# Antibody substitutions against a Chloroflexota heavy-metal-associated domain

The binder, an antibody Fv, covers an acidic helix, the end of another helix and the neighbouring loops on a heavy-metal-associated domain-containing protein from a Chloroflexota bacterium. All structures and binding outcomes here are computational predictions, and none has been measured.

Target: MATEITLEVPAVHCDSCVKTITRTLQALPTVVIADADPLTKLVRLEFEESAVSIGDIREALDEVGFSAED

Starting design: VH: QVHLEESGGGLVKPGGSLRLSCVASGFPFDDYKMSWIRQAPGKGLEWLSYINAAGNSISNADSMKGRFTISRDNARSSLYLQVHSLRVEDTAVYYCARPRLIPLRGGKPTTHWGQGTLVTVSS VL: QSALTQPPSASGTPGQRVTISCSGSSSIFRDNRIHWYQQLPGTAPKLLIYSDNNRPSGVPDRFSGSRSGTSASLAISGLRSEDEADYYCAARDSRRRLYVFGTGTKVTVL

Structure prediction before any mutation:
């Protein structure tokens, strides 16, 4: 069952940031970016909880310097 | 093959300092966060710190209390732990690790640990 | 900060099944998976189980992991003398940006 979430990623400010986030997250199992907006700093994505946890997603963002806030 | 080689351990007196090093090979070091873990003799594993791939974001365990500083040099594929004001209770094997378990492409786990370097703090 | 708690020891005779529990906070278990490491005497820890119940290549199928609520379990079936080691559960606390190791369990083969 797919889960959709929206994460706030304060460091996003340009199209290059969005490209990095998209590449990083879509390399994870089942993760698909629905929207990423450098103006609002919001990243909306879908994933299968059976394959990847929200903790895994946060870790991947953290690794590349785009940590998500709560 | 992924390899992590720690060095810089040894015998030091209380109050002394050391710089631990970890040289990485077999993977694109600058794509991964890295971590230090330690284990005192006869005790459990204690996570100390990690540093993101670029080296500009750091997370530390409370036990470090400002005495330990993690850093990295991506050009040399190296991770460092600078340890200051050493105490007898800092005696431990210090491990360098690539902590990431979930692979970027849904393959096999990517976590890897070095063999450790021993720091002995004794008067 | 959250801790992962394990029994300090467990034992069995060859061929028996041994289980090791790992308890933690609801926030860690809600957002993160539990991993297990085996540490043979004098060696670095080796990944044994990842993401609750997955075995890496080379880990025998007599090792299995499970979770329920705020507890995870490692089971060793068909216990062998070479299984005498220390076992640690581990998790990332993603909201605090920390890694946590369990308190550790020494398994003795009688």
């Amino acid at each position: 069952m797919a889960t959709e979430i929206t994460l706030e990623v304060p460091a996003v400010h340009c199209d290059s940031c969005v490209k990095t986030i998209t590449r990083t997250l879509q390399a994870l199992p089942t993760v698909v970016i629905a929207d990423a907006d450098p103006l609002t700093k919001l990243v909306r994505l879908e994933f299968e909880e059976s394959a990847v946890s929200i903790g895994d997603i946060r870790e991947a963002l953290d690794e590349v310097g785009f940590s998500a806030e709560d | 093959q992924v390899h992590l080689e720690e060095s810089g351990g040894g015998l030091v007196k209380p109050g002394g300092s050391l710089r631990l090093s970890c040289v990485a090979s077999g993977f694109p070091f600058d794509d991964y966060k890295m971590s230090w873990i330690r284990q005192a003799p006869g005790k459990g594993l204690e996570w100390l710190s990690y540093i993101n791939a670029a080296g500009n974001s750091i997370s530390n365990a409370d036990s470090m209390k400002g005495r330990f500083t993690i850093s990295r040099d991506n050009a040399r594929s190296s991770l460092y732990l600078q340890v200051h004001s050493l105490r007898v209770e800092d005696t431990a094997v210090y491990y360098c690790a690539r902590p990431r378990l979930i692979p970027l492409r849904g393959g096999k786990p990517t976590t890897h640990w070095g063999q450790g370097t021993l720091v002995t703090v004794s008067s | 900060q959250s801790a992962l708690t394990q029994p300090p020891s467990a034992s069995g005779t060859p061929g028996q099944r041994v289980t090791i529990s790992c308890s933690g906070s609801s926030s860690i278990f809600r957002d993160n998976r539990i991993h297990w490491y085996q540490q043979l005497p004098g060696t670095a820890p080796k990944l044994l189980i990842y993401s609750d119940n997955n075995r890496p290549s080379g880990v025998p199928d007599r090792f299995s992991g499970s979770r329920s609520g705020t507890s995870a379990s490692l089971a060793i079936s068909g216990l062998r003398s070479e299984d005498e080691a220390d076992y640690y559960c581990a998790a990332r606390d993603s909201r605090r940006r920390l890694y946590v190791f369990g308190t550790g369990t020494k398994v003795t083969v009688l």

Numbering is sequential along each chain. Binder residues carry VH or VL, and unprefixed residues belong to the target. The acidic helix presents Asp56, Glu59, Asp62 and Glu63, with Ala27, Ser53 and Asp70 nearby. Each design is made from and compared with the parent, the best design so far.

## VH Arg100 to Ile, VL Asp31 to Gly, VL Arg92 to Glu

These substitutions are predicted to weaken binding greatly, and no reliable pose emerges. In the parent, VH Arg100 (CDR-H3) and VL Arg92 (CDR-L3) form salt bridges with Glu63 and Asp62, while VL Asp31 (CDR-L1) lies against Ser53 to Gly55. Placing a carboxylate beside the acidic helix may be costly, although the three effects cannot be separated.

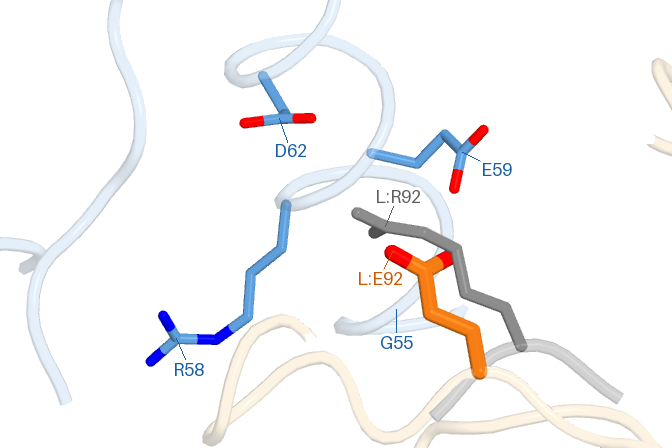
VL Arg92 to Glu near Gly55, Arg58, Glu59 and Asp62, with the old side chain gray, the new one orange and target residues blue. Each close-up shows one of several predicted models, with close polar atoms joined by dashes; a bond that most other predictions lack is treated as absent in the text.

## VH Ile102 to Asn, VL Asp31 to Ile, VL Arg97 to Tyr

Predicted binding is much weaker, with no dependable pose. The substitutions disturb VH Ile102 (CDR-H3), which rests on Asp56, the backbone hydrogen bonds at VL Asp31, and the salt bridge from VL Arg97 (CDR-L3) to Asp62. Any of these could matter.

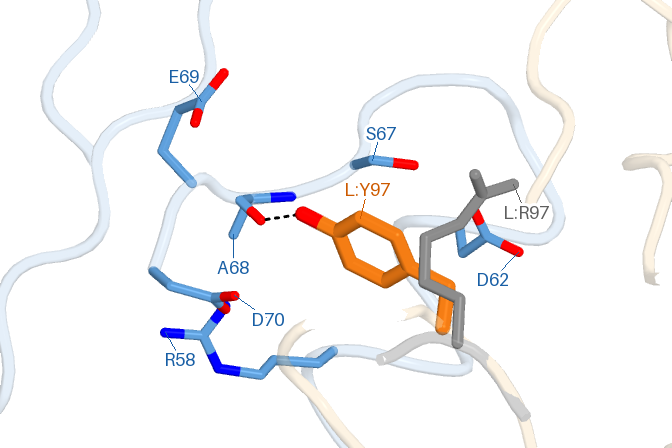
VL Arg97 to Tyr near Arg58, Asp62, Ser67 and Asp70.

## VL Arg33 to Leu, VL Tyr99 to Met

This pair is predicted to weaken binding. VL Arg33 (CDR-L1) donates a hydrogen bond to the Glu49 backbone, and VL Tyr99 (CDR-L3) donates one to Glu59. Neither nonpolar replacement can do so or keeps a stable contact, which may explain why the pose shifts.

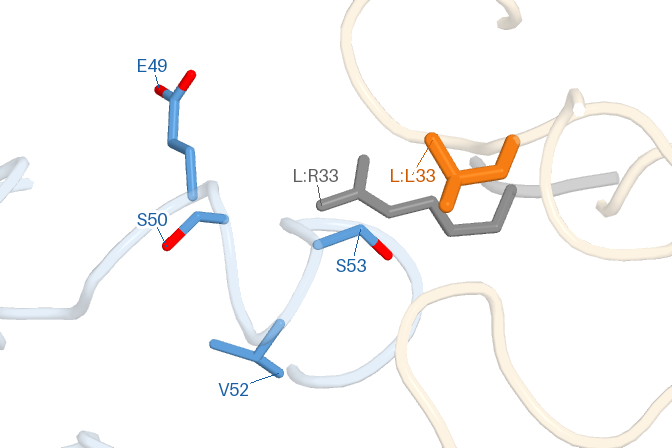
VL Arg33 to Leu beside Glu49, Ser50, Val52 and Ser53.

## VH Tyr32 to His, VH Arg100 to Ile

Predicted binding is essentially unchanged. VH Tyr32 (CDR-H1) only grazes Glu63 in the parent, and neither new residue holds a target contact. The VH Arg100 salt bridge therefore seems dispensable, pointing to the VL substitutions in the first design's loss.

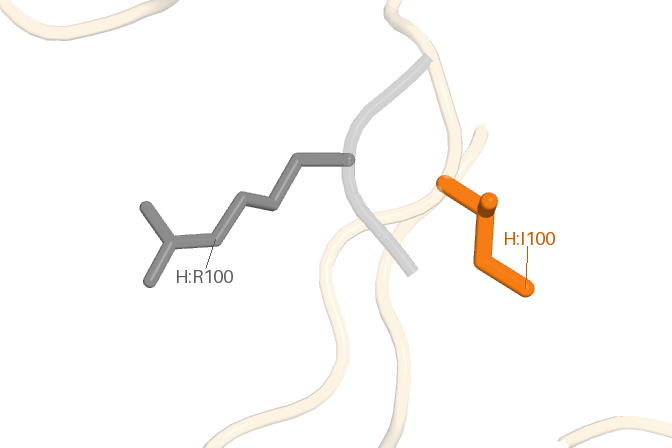
VH Arg100 to Ile, with the old binder laid onto the new pose and no target residue near enough to draw.

## VH Asn52 to Tyr, VL Arg95 to Trp, VL Arg97 to His

Together these are predicted to weaken binding, and the pose is uncertain. They remove the CDR-L3 arginines that pair with Asp70 and Asp62 and add bulk at VH Asn52 (CDR-H2), which skims the helix end. Lost charge or crowding could be responsible.

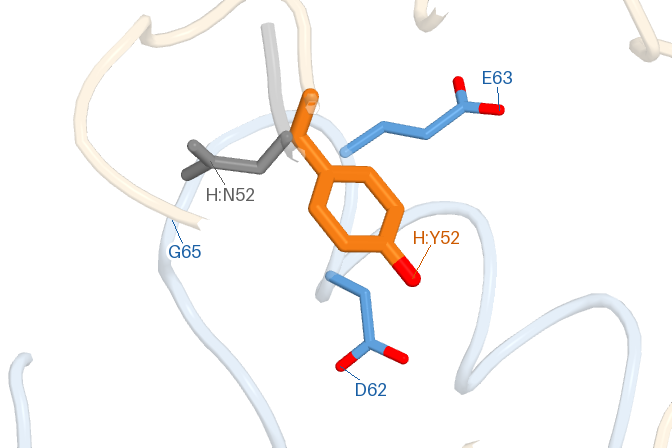
VH Asn52 to Tyr near Asp62, Glu63 and Gly65.

## VH Lys33 to Leu, VL Asn32 to Arg, VL Arg33 to Gly

A large predicted weakening follows, without a reliable pose. Leucine cannot reproduce the salt bridges from VH Lys33 (CDR-H1) to Glu59 and Asp62. In CDR-L1, glycine gives up the VL Arg33 contacts, and a long arginine replaces VL Asn32, which brushes Ser53 and Gly55. The cause remains unresolved.

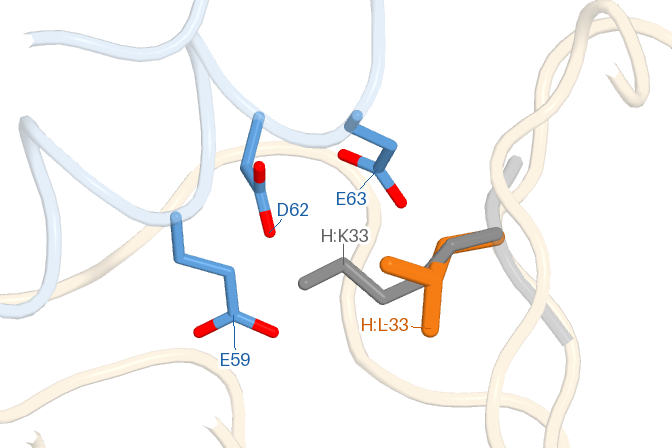
VH Lys33 to Leu near Glu59, Asp62 and Glu63, with the variant laid onto the parent's pose.

## VH Tyr32 to Ala, VH Lys33 to Arg

This design is predicted to strengthen binding and becomes the parent. VH Ala32 makes no lasting contact, and VH Arg33 lies against Glu63 without the lysine's salt bridges in this model. VL Arg92 gains packing on Gly55 and Arg58, but the contacts do not clearly explain the improvement.

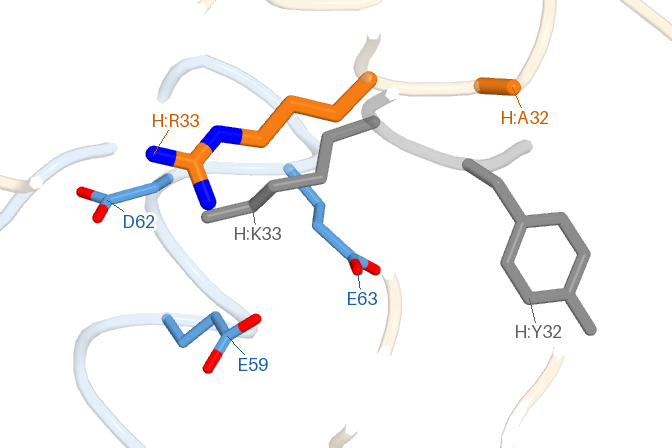
VH Lys33 to Arg and VH Tyr32 to Ala, with Glu59, Asp62 and Glu63.

## VH Thr111 to His, VL Arg92 to Tyr

The pair leaves predicted binding about level, so the parent stays. VH position 111 (CDR-H3) holds no target contact either way. VL Tyr92 keeps the packing on Glu59 and replaces the Asp62 salt bridge with a hydrogen bond, suggesting that a neutral donor suffices.

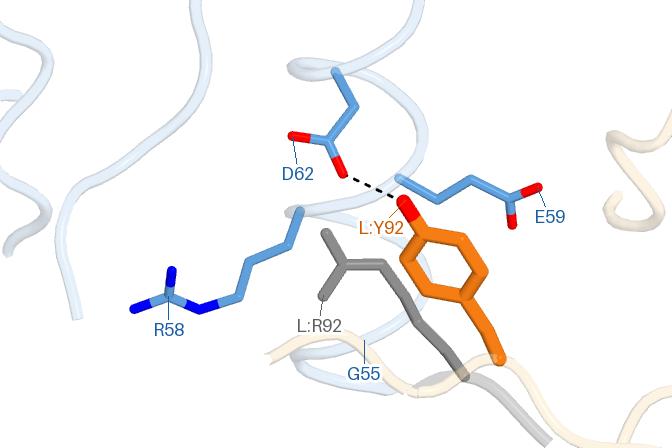
VL Arg92 to Tyr beside Gly55, Arg58, Glu59 and Asp62.

## VH Gly107 to Lys, VL Ile28 to Leu, VL Arg92 to Tyr

These substitutions are predicted to strengthen binding, and all three carry forward. VL Tyr92 behaves as before, and VL Asp31 regains a hydrogen bond with Ser53. Neither VH Lys107 (CDR-H3) nor VL Leu28 (CDR-L1) steadily touches the target, so any contribution is probably indirect, through loop shape or overall charge.

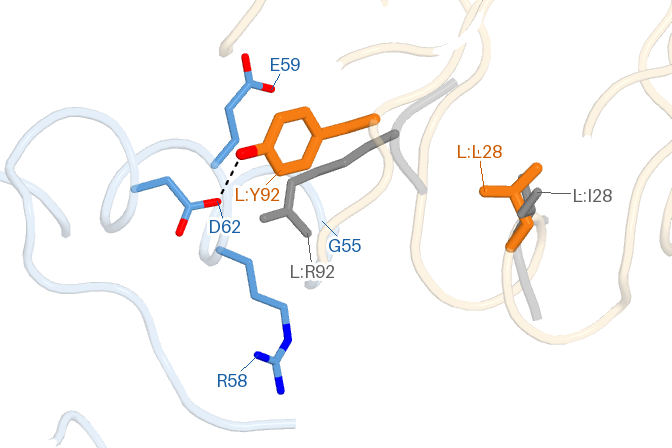
VL Arg92 to Tyr and VL Ile28 to Leu, with Gly55, Arg58, Glu59 and Asp62.

## VH Arg33 to Met, VH Asn56 to Asp

Predicted binding strengthens, making this the parent. VH Met33 gives up a Glu59 salt bridge seen in the latest model of VH Arg33, but keeps the packing on Glu63 and adds a backbone hydrogen bond there. VH Asn52 and VH Ala53 also engage Glu63, so a slim, flexible side chain may let CDR-H2 settle closer. VH Asp56 (CDR-H2) makes no stable contact, and its share is unknown.

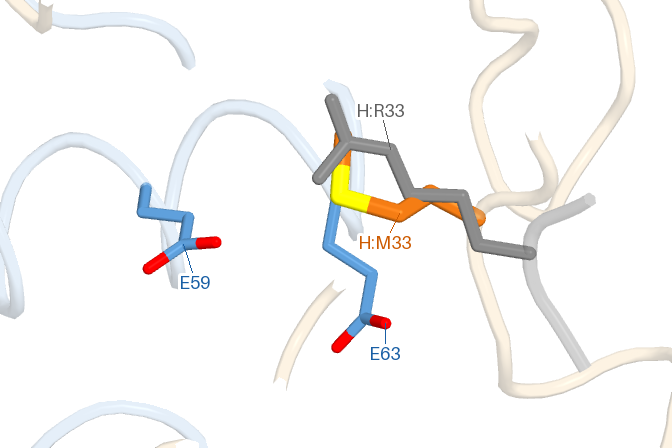
VH Arg33 to Met beside Glu59 and Glu63.

## VH Met33 to Tyr, VH Ala53 to His

The two rings are predicted to weaken binding sharply. VH Tyr33 adds a hydrogen bond to Glu59 and VH His53 reaches Val64. However, the backbone-to-backbone bond from VH Ala53 to Glu63 disappears, as does packing by VH Asn52 and VH Arg100. The added bulk plausibly spoils a close fit.

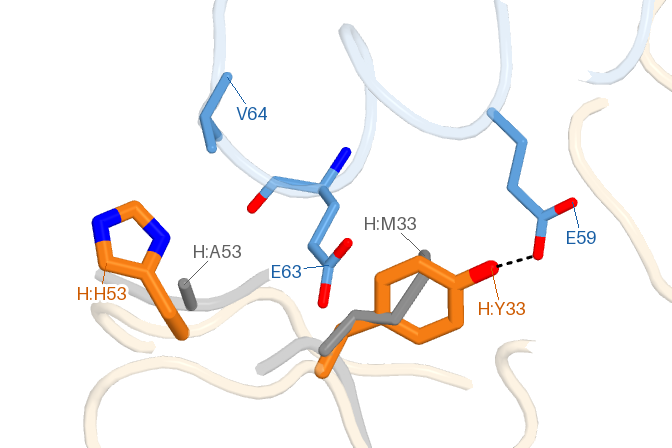
VH Met33 to Tyr and VH Ala53 to His, with Glu59, Glu63 and Val64.

## VH Tyr50 to Lys, VL Arg33 to Met, VL Tyr92 to Asn

This combination is predicted to weaken binding. VH position 50 (CDR-H2) only grazes Asp62 with either residue. VL Met33 trades the Glu49 hydrogen bond for packing on Ala51 to Ser53. VL Asn92, apparently too short, loses the tyrosine's hold on Glu59 and Asp62, a plausible contributor to the decline.

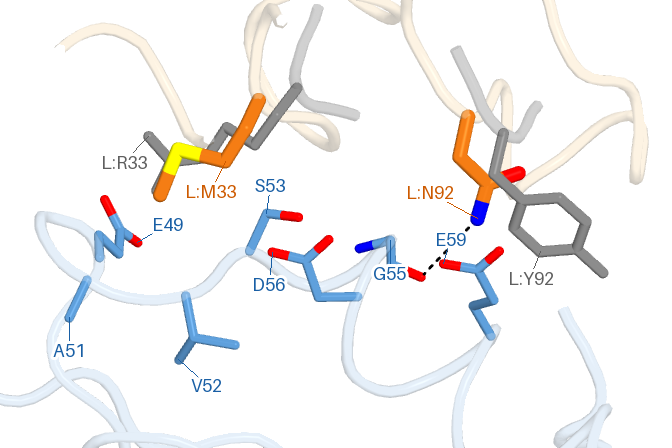
VL Arg33 to Met and VL Tyr92 to Asn, with Glu49, Ser53, Glu59 and Asp56.

## VH Asn52 to Asp, VH Leu104 to Phe

Little changes in predicted binding, and the parent is retained. VH Asp52 loosens the contact with Glu63, while VH Phe104 (CDR-H3) rests on Ala27 as leucine does. The salt bridge from VL Arg95 to Asp70 is lost at no evident net cost.

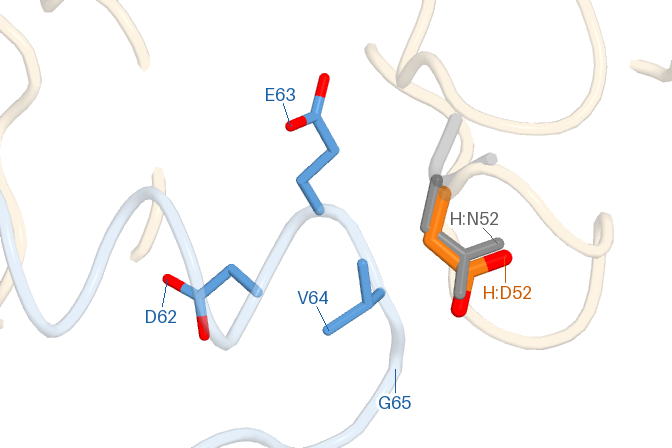
VH Asn52 to Asp near Asp62, Glu63, Val64 and Gly65.

## VH Leu104 to Glu, VL Arg33 to Ser

These are predicted to leave binding much the same, and neither is kept. Even VH Glu104 packs against Ala27, suggesting a permissive position. VL Ser33 hydrogen-bonds to Asp56, perhaps compensating for the lost bond to Glu49.

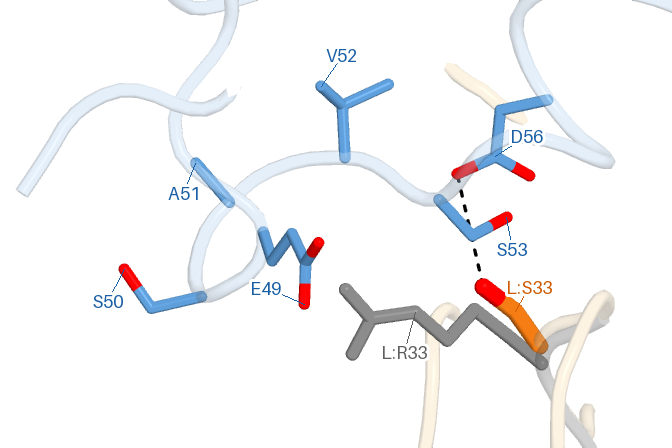
VL Arg33 to Ser near Glu49, Ser53 and Asp56.

## VL Ser94 to Arg, VL Arg95 to Asp

This CDR-L3 pair is predicted to weaken binding greatly. VL Ser94 fits against Gly55 and Arg58, whereas VL Arg94 presses a positive charge against Arg58, although it reaches Asp70. VL Asp95 faces Asp70 with a like charge. Since losing the Asp70 bridge is tolerated elsewhere, repulsion or crowding is the likelier cause.

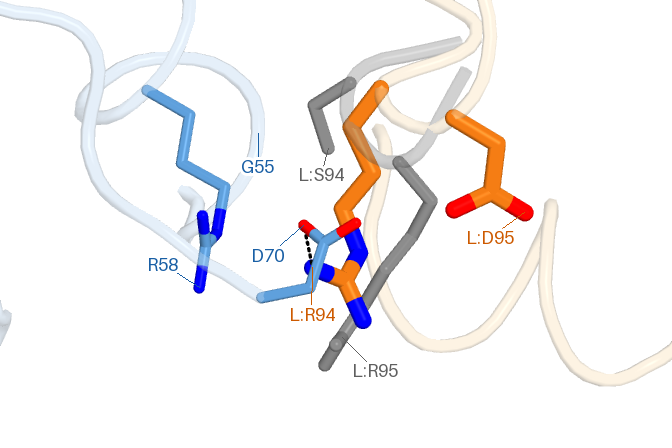
VL Ser94 to Arg and VL Arg95 to Asp, with Gly55, Arg58 and Asp70.

## What the target wants from a binder

The best design carries VH Ala32, VH Met33, VH Asp56, VH Lys107, VL Leu28 and VL Tyr92. It has a confidently modelled interface and is predicted to bind far more strongly than the start.

Final design: VH: QVHLEESGGGLVKPGGSLRLSCVASGFPFDDAMMSWIRQAPGKGLEWLSYINAAGDSISNADSMKGRFTISRDNARSSLYLQVHSLRVEDTAVYYCARPRLIPLRGKKPTTHWGQGTLVTVSS VL: QSALTQPPSASGTPGQRVTISCSGSSSLFRDNRIHWYQQLPGTAPKLLIYSDNNRPSGVPDRFSGSRSGTSASLAISGLRSEDEADYYCAAYDSRRRLYVFGTGTKVTVL

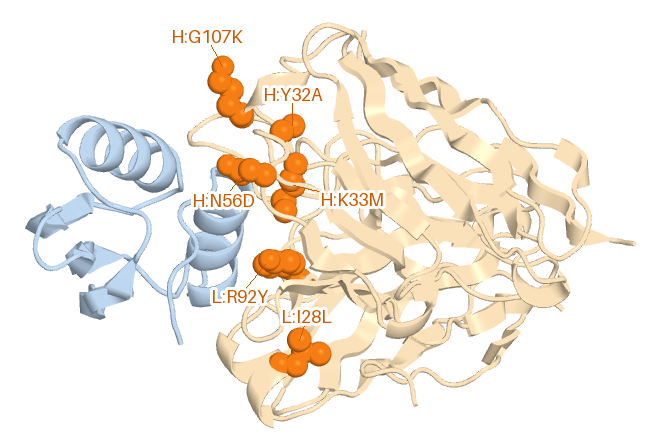
The final complex, with the target pale blue, the binder pale orange and side chains that differ from the start as orange spheres.

The predictions favor a close fit around Glu63, with flexible methionine at VH 33 and small alanine at VH 53. Glu59 and Asp62 suit long hydrogen-bond donors: tyrosine or arginine at VL 92, VL Tyr99 and VL Arg97. At the edges, VL Asp31 holds Ser53 to Gly55, and VH Arg105 binds the backbone around Ala27. VL 33 fares best with a donor and VL 94 with its small serine, while VH 100 and VH 104 appear tolerant.

The predictions disfavor paired rings at VH 33 and VH 53, acidic residues at VL 92 or VL 95, and arginine at VL 94. Every design changes several residues, so these preferences are inferences from combinations.